Reading an antibody interface with a plant PH domain

A phenylalanine sits in a loop of the target, a PH domain-containing protein from green plants, offering an aromatic ring to an approaching antibody. Our binder is an antibody Fv, with residues numbered sequentially along each chain. Every structure and binding effect here is inferred by computation rather than observed.

Target sequence: MESFTSYFMGKTKEPEGKIEFWNNPERSGWLMKQGEFIKTWRRRWFVLKQGRIFWFKEQQLTPYSKPRGVIPVGGCLTVKGAEDVLNKQFAFELSTNRDTMYFIADTDKEKEDWINAIGRSIVRHSRSVTDDEVLDYDSKRAS

Starting design: VH: QITLKESGPTLVKPTQTLTLTCTFSGFSLATDEYIISWIRQPPGKALEWLALISSSDKKLNNPSLKSRLTVTKDTSKNQVVLTMTNMDPVDTATYYCARGDIEELLYYWGQGTLVTVSS VL: DIQMTQSPSSLSTSVGDRVTITCRASQGIYSFFAWYQQKPGKAPKLLIYEADKLQSGVASRFSGSGSGTDFTFTISSLQPEDVATYFCQQTMELPRTFGQGTKLEIK

Co-folded model of the target and the binder:
């Protein structure tokens, strides 16, 4: 059953490269992230802003800082605890149709705060099935 | 010293299935960390990424080629295999295998093998 | 898919000259960007990663700059061994896509 709540005519596409990750993030902090293709754990500075999760090698960000990675939350399905799956305290996961990403926070509070912040962002920025399949010419869209 | 070498047929007829093998030396598919990509270059045209397979067995294909591509590995032979179905003359290209790191940069490339698709 | 557009398609210049090649991405890609050199009959060689970082073993006359959508590759003083095709790549998303290349020749 589809769990996304944003089924109508939203433009979920955001301008790439215009997001000011260095200013006023929705949330930022250190997390351990498992690599997508090579499963080592790396400590990165994470930033959630405008439907994107960015991560960096460094905490002090400028407009010229280079992210190590970027994930649009609009394609994500769920975020939840993963302590049992990984047998690691404060672990959580972020799932898409094709992949699951794993993270470890420093404390239980940080884990829950990240889960909640990402969860709200997923709901706010989710793409609907209707958006992916709209082929017609007469539909009005809210913007 | 890490080396990669592509092998397989150089001439394929339309509709046939292409099978290419990339053989590695200087590292081990069984024990090392890697991302192996297949890339092709039609004569005089841009490189096109086809597929990857990682040391954690993650596999991804270029969506533009849909289910035509299968990538597998044989760690006992230290080989990665690309299979591409329903070949067409537009698939004529030099095919490369390449090894990347955790940032998916392509540091090591094979010499490439030209595959011509012609009746 | 993210399209990468290079300019110029070809360039002919003299030894010692400064060479500039540009690449534009169809959407913002931050610094998820690389430059490659390909000599005739050879596999590509990585020169620059993260838009402006020189790969180990690459001559210091090569450099890169840019972020977002507009990227520049520079050879400060062209040498005879630099005759090749140069192309860019985005590394932000799959499929990885490449520019069409710039063929560099000596007058």
């Amino acid at each position: 059953m589809e769990s996304f709540t944003s089924y109508f005519m939203g433009k979920t596409k955001e301008p790439e490269g215009k997001i000011e990750f260095w200013n006023n993030p929705e949330r930022s902090g250190w997390l351990m992230k498992q690599g997508e293709f090579i499963k080592t754990w790396r400590r990165r500075w994470f930033v959630l802003k405008q439907g994107r999760i960015f991560w960096f090698k460094e905490q002090q960000l400028t407009p010229y800082s280079k992210p190590r990675g970027v994930i649009p939350v609009g394609g994500c399905l769920t975020v939840k605890g993963a302590e049992d799956v990984l047998n690691k305290q404060f672990a959580f996961e972020l799932s898409t149709n094709r992949d699951t990403m794993y993270f470890i926070a420093d404390t239980d509070k940080e884990k829950e705060d990240w889960i909640n912040a990402i969860g709200r962002s997923i709901v706010r920025h989710s793409r609907s099935v209707t958006d992916d399949e709209v082929l017609d010419y007469d539909s009005k869209r809210a913007s | 010293q890490i080396t990669l070498k592509e092998s397989g047929p150089t001439l394929v007829k339309p509709t046939q299935t292409l099978t290419l093998t990339c053989t590695f030396s200087g590292f081990s598919l069984a024990t090392d960390e890697y991302i192996i990509s297949w890339i092709r270059q039609p004569p005089g045209k841009a490189l096109e990424w086809l597929a990857l397979i990682s040391s954690s067995d993650k596999k991804l294909n270029n969506p533009s080629l849909k289910s035509r591509l299968t990538v597998t590995k044989d760690t006992s032979k230290n080989q990665v295999v690309l299979t591409m179905t329903n070949m067409d003359p537009v698939d004529t290209a030099t095919y490369y295998c390449a090894r990347g790191d955790i940032e998916e940069l392509l540091y090591y490339w094979g010499q490439g093998t030209l595959v011509t698709v012609s009746s | 898919d993210i399209q990468m557009t290079q300019s110029p398609s070809s360039l002919s210049t003299s030894v010692g000259d400064r060479v500039t090649i540009t690449c534009r991405a169809s959407q913002g890609i931050y610094s998820f960007f690389a430059w490659y050199q390909q000599k005739p009959g050879k596999a590509p060689k990585l020169l620059i990663y993260e838009a402006d970082k020189l790969q180990s073993g690459v001559a210091s006359r090569f450099s890169g700059s840019g972020s977002g959508t507009d990227f520049t590759f520079t050879i400060s003083s062209l040498q005879p061994e630099d005759v090749a095709t140069y192309f860019c790549q985005q590394t932000m998303e799959l499929p990885r896509t490449f520019g069409q290349g710039t063929k560099l020749e000596i007058k």

That phenylalanine is Phe37, and the starting heavy chain gathers around it, while the light chain lies along target Lys66 to Val70. Antibody residues are labelled heavy or light. Each variant is compared with its parent, the best design so far.

Relative to the starting design, heavy I102E makes the antibody a better predicted binder. The isoleucine, in CDR-H3, rests against target Ile38 and Arg42. With glutamate the pose shifts, and the residue lies against target Gly35 and Phe37 while hydrogen bonding to the backbone of Glu36, Phe37 and Ile38. A carboxylate is well suited to accepting bonds from a loop's backbone amides, which probably explains the gain. This mutation is carried forward.

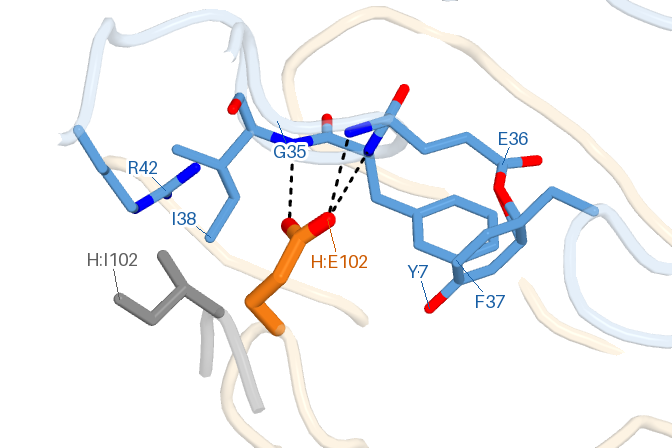
Heavy I102E beside target Gly35 to Ile38 and Arg42, with the old side chain gray, the new one orange and target residues blue. In every panel, a dashed line is a polar contact in that particular model; a bond that most other predictions lack is treated as absent in the text.

Per the model, light Y30F probably impairs recognition of the target severely. The CDR-L1 tyrosine nestles against target Phe54, Pro67 and Val70, but the variant cannot be placed reliably. Only a hydroxyl is removed, so that group seems to matter, although the parent's contacts do not show why. Tyrosine stays.

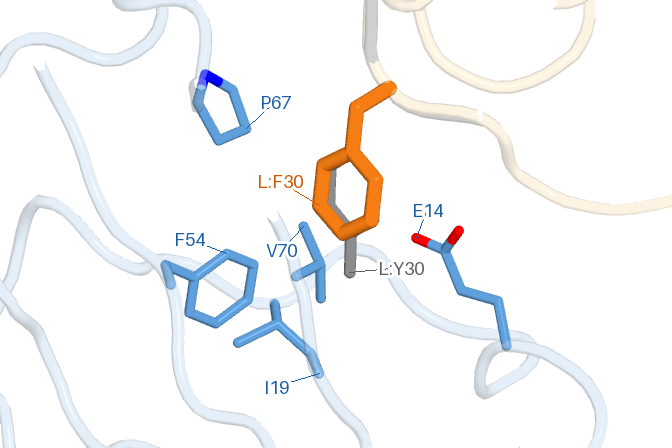
Light Y30F laid onto the parent's pose, near target Phe54, Pro67 and Val70.

It seems from the prediction that the heavy L52I variant binds less strongly than the parent. Both side chains touch target Phe37 from CDR-H2, but the pose moves. Isoleucine branches closer to the backbone and may fit the ring less comfortably despite being similarly hydrophobic. Leucine is retained.

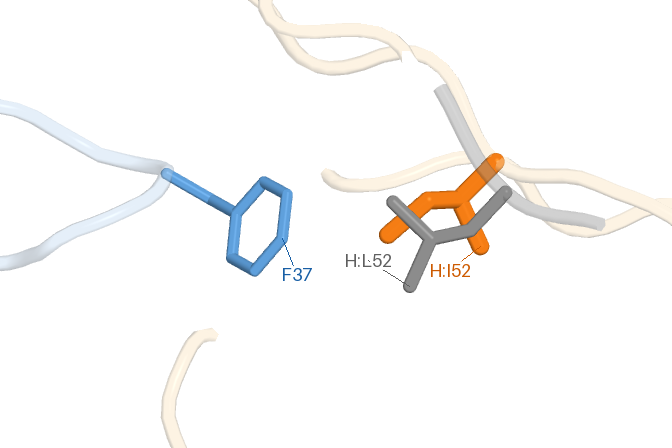
Heavy L52I next to target Phe37.

Following light D52E and light L94H together, the antibody is predicted to bind more weakly. In the parent, light Asp52 forms a salt bridge with target Lys66, and light Leu94 grazes target Ser6 and Phe37. The variant's placement is uncertain, and this comparison cannot separate the effect of a longer acid from that of a polar ring. Neither is kept.

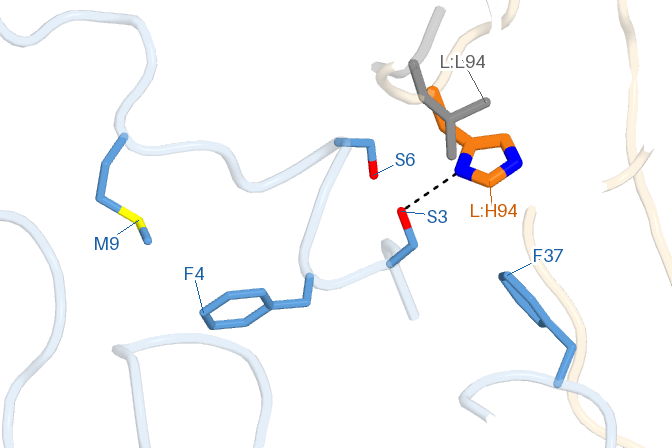
Light L94H with target Ser3, Phe4, Ser6, Met9 and Phe37.

Swapping in heavy I35Y and light P95G is expected to leave a much weaker binder. Heavy Ile35 touches target Phe37, whereas light Pro95 has no consistent partner, and no dependable complex emerges once both change. Tyrosine might crowd the target's ring, or glycine might loosen CDR-L3, but neither can be singled out. Both are dropped.

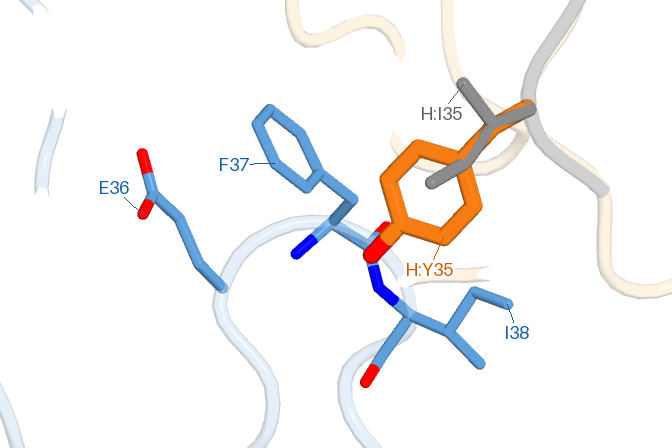
Heavy I35Y laid onto the parent's pose, beside target Glu36, Phe37 and Ile38.

With heavy S55T, predicted binding goes down sharply. The serine only brushes target Phe37 and Ile38, yet the threonine variant has no trustworthy pose. Such faint contacts do not explain the loss, though an extra methyl group could disturb the shape of CDR-H2. The parent stands.

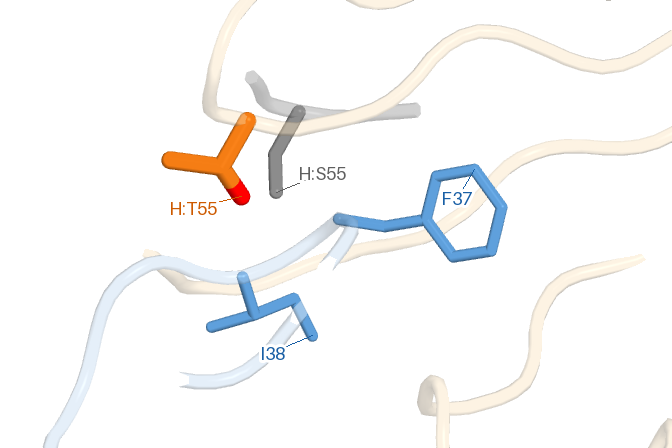
Heavy S55T near target Phe37 and Ile38.

Relative to the parent, light S31E makes a far poorer predicted binder. The serine sits against target Lys66, so you might expect glutamate to add a salt bridge. Instead, the model cannot settle on a complex. There may be too little room, or too much negative charge, since light Glu50 and Asp52 already engage that lysine. Serine remains.

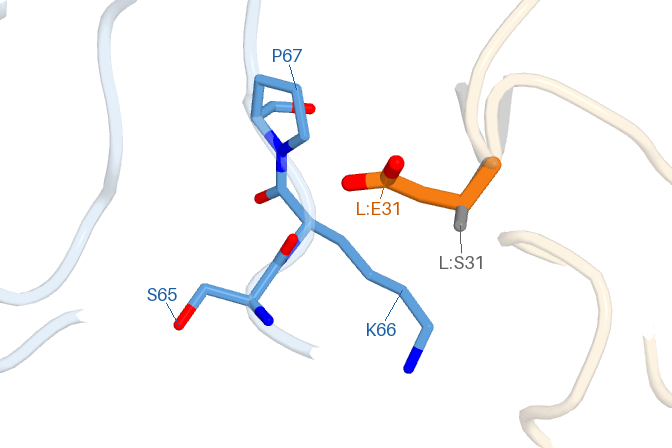
Light S31E laid onto the parent's pose, with target Ser65, Lys66 and Pro67.

Per the model, light M92L probably enhances recognition. The CDR-L3 methionine has no lasting target contact, and leucine only skims target Val70. The pose shifts, however, and light Tyr30 now meets target Glu16 and hydrogen bonds to its backbone. The benefit may therefore be indirect, and it comes despite heavy Lys58 approaching the similarly charged target Lys39. This variant becomes the parent.

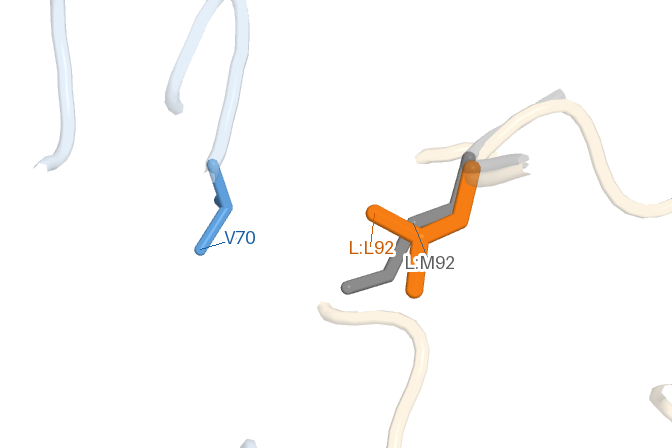
Light M92L near target Val70, with the previous binder laid onto the new pose.

The heavy E103W variant seems, in the model, to bind less strongly than its parent. The glutamate lies along target Arg68 and forms a salt bridge with it. Tryptophan instead leans on target Arg42, and in the altered pose light Tyr30 loses its hold on target Glu16. The added aromatic surface apparently fails to repay these losses, so glutamate is kept.

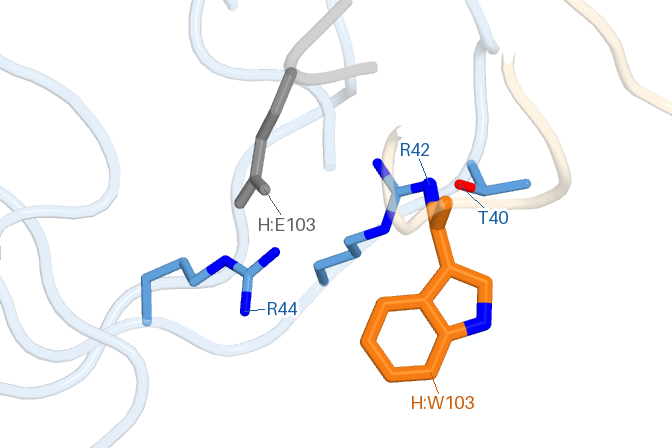
Heavy E103W with target Thr40, Arg42 and Arg44, the parent laid onto the new pose.

Following light Y30R, the antibody is expected to bind much more weakly. In this parent the tyrosine contacts target Glu16, Gly17, Phe54, Pro67 and Val70, and bonds to the Glu16 backbone. Arginine yields no reliable arrangement. Taken with the phenylalanine result, this suggests that the largely nonpolar patch favors a ring and a hydroxyl together. Tyrosine again stays.

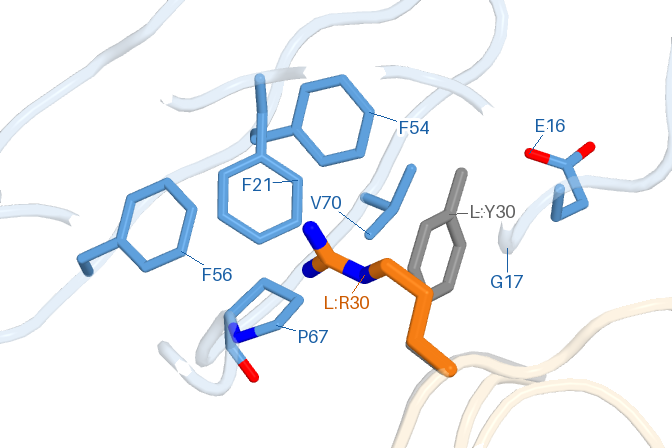
Light Y30R laid onto the parent's pose, among target Glu16, Gly17, Phe54, Pro67 and Val70.

Swapping light S31E into the current parent is again predicted to leave a far weaker binder. Serine still touches target Lys66, and the glutamate variant still cannot be positioned with confidence. The shift that came with light M92L has apparently not made this spot welcoming to a longer, acidic side chain, and the mutation is set aside.

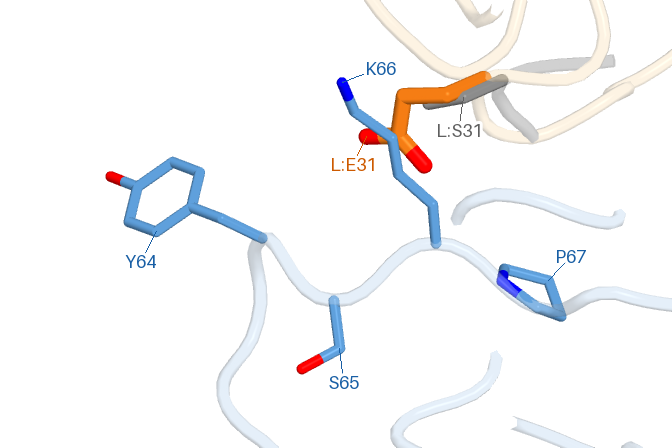
Light S31E laid onto the parent's pose, alongside target Tyr64 to Pro67.

With heavy L52Q, computed binding falls steeply. Leucine sits against target Phe37, whereas glutamine hardly reaches it. The pose moves, and light Tyr30 loses its hydrogen bond to target Glu16. Considering isoleucine too, the position seems to need both a nonpolar surface and the shape of leucine, which is retained.

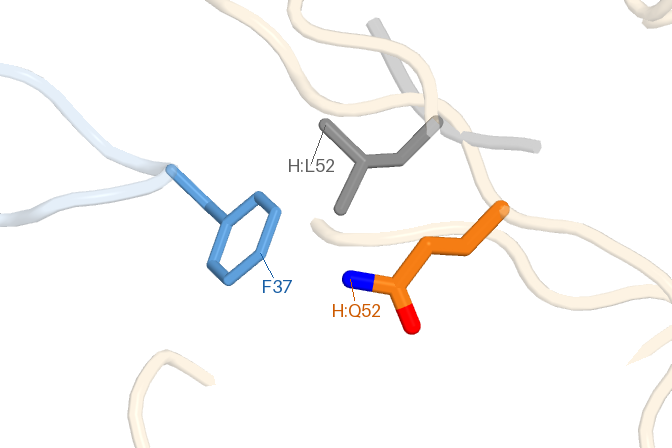
Heavy L52Q next to target Phe37.

Relative to the parent, light D52E alone makes a much poorer predicted binder. Aspartate pairs with target Lys66, while glutamate leaves the complex unresolved. The charge is unchanged, so the extra methylene probably spoils the local geometry. This may also have contributed to the earlier loss alongside light L94H, although that variant had a different parent. Aspartate stays.

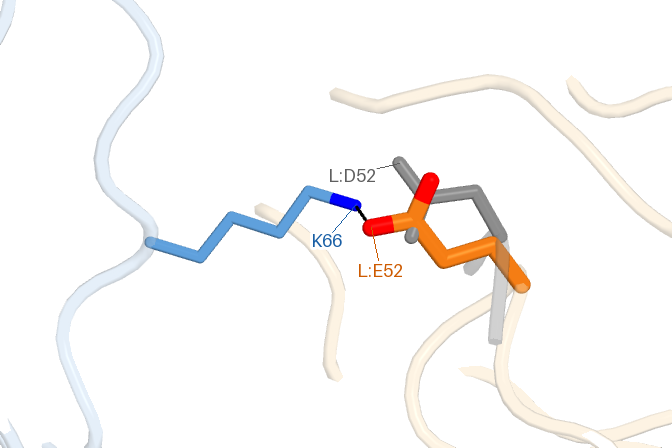
Light D52E beside target Lys66.

Per the model, light K53S probably improves recognition. The CDR-L2 lysine makes only glancing contact with target Lys66, whereas serine hydrogen bonds to it. Replacing a like charge with a small polar partner plausibly accounts for the gain. As the pose adjusts, heavy Ser56 moves its hydrogen bond from the backbone of target Phe37 to that of Lys39, and light Tyr30 lets go of target Glu16. The mutation is carried forward.

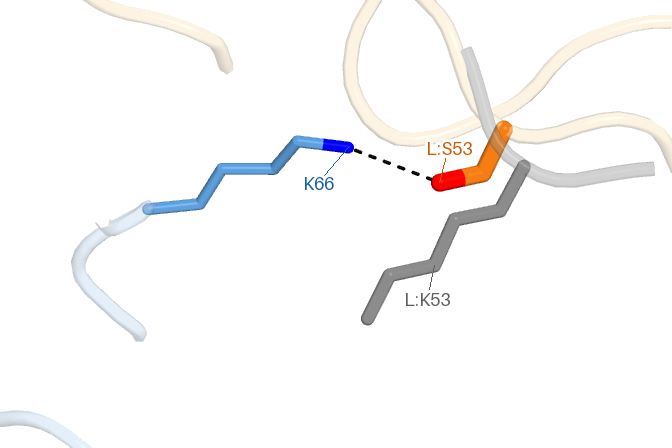
Light K53S beside target Lys66.

It seems from the prediction that the variant with heavy K58V and heavy L60R binds more strongly than the parent. Heavy Lys58 touches target Phe37 and forms a salt bridge with target Asp99, but lies close to the positive target Lys39. Valine rests against both Phe37 and Lys39 without that repulsion. Meanwhile, heavy Arg60 gives up leucine's contacts with target Tyr7 and Phe37 and takes over the bridge to Asp99. In the shifted pose, heavy Glu102 also regains packing against Phe37. Relocating the positive charge may be what helps, but the credit belongs to the pair, and both are kept.

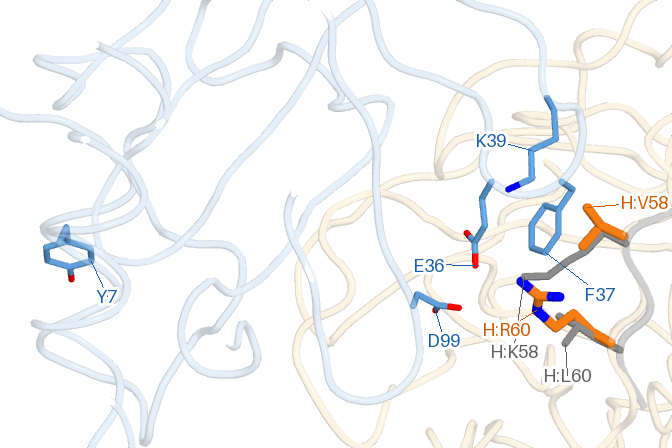
Heavy K58V and L60R with target Tyr7, Glu36, Phe37, Lys39 and Asp99.

The best design overall combines heavy K58V, L60R and I102E with light K53S and M92L. It is predicted to bind far better than the start, through a confidently modelled interface in which light Tyr30 once more reaches target Glu16.

Final design: VH: QITLKESGPTLVKPTQTLTLTCTFSGFSLATDEYIISWIRQPPGKALEWLALISSSDVKRNNPSLKSRLTVTKDTSKNQVVLTMTNMDPVDTATYYCARGDEEELLYYWGQGTLVTVSS VL: DIQMTQSPSSLSTSVGDRVTITCRASQGIYSFFAWYQQKPGKAPKLLIYEADSLQSGVASRFSGSGSGTDFTFTISSLQPEDVATYFCQQTLELPRTFGQGTKLEIK

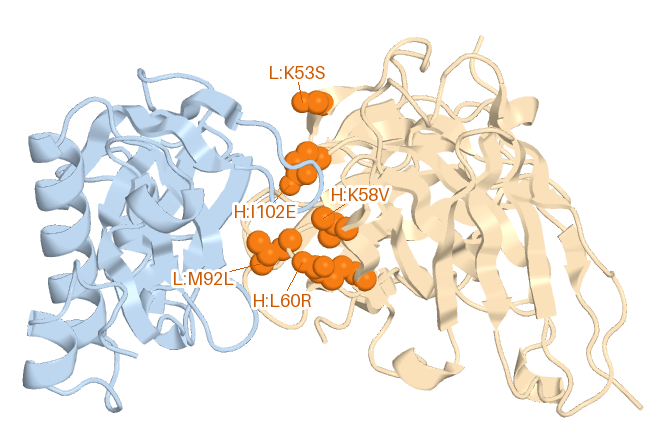
The whole final complex, with the target pale blue, the binder pale orange and side chains that differ from the start as orange spheres.

Around target Phe37, the predictions favor an aliphatic cradle of heavy Ile35, Leu52 and Val58 with light Leu94. They also favor polar partners for that loop's backbone, supplied by heavy Glu102, Ser54 and Ser56. Opposite charges pair up nearby: heavy Arg60 with target Asp99, heavy Glu33 with target Arg42, and heavy Glu103 and light Glu50 with target Arg68. On the light chain, the preferred arrangement has aromatic Tyr30 and Phe32 covering the patch around target Val70, and short Ser31, Asp52 and Ser53 surrounding target Lys66.

The predictions argue against lysines beside target Lys39 or Lys66, glutamate at light 31 or 52, and trading the heavy 103 salt bridge for bulk. They also discourage treating similar residues as interchangeable, since small changes at heavy 52, heavy 55, light 30 and light 52 all reduce modelled binding.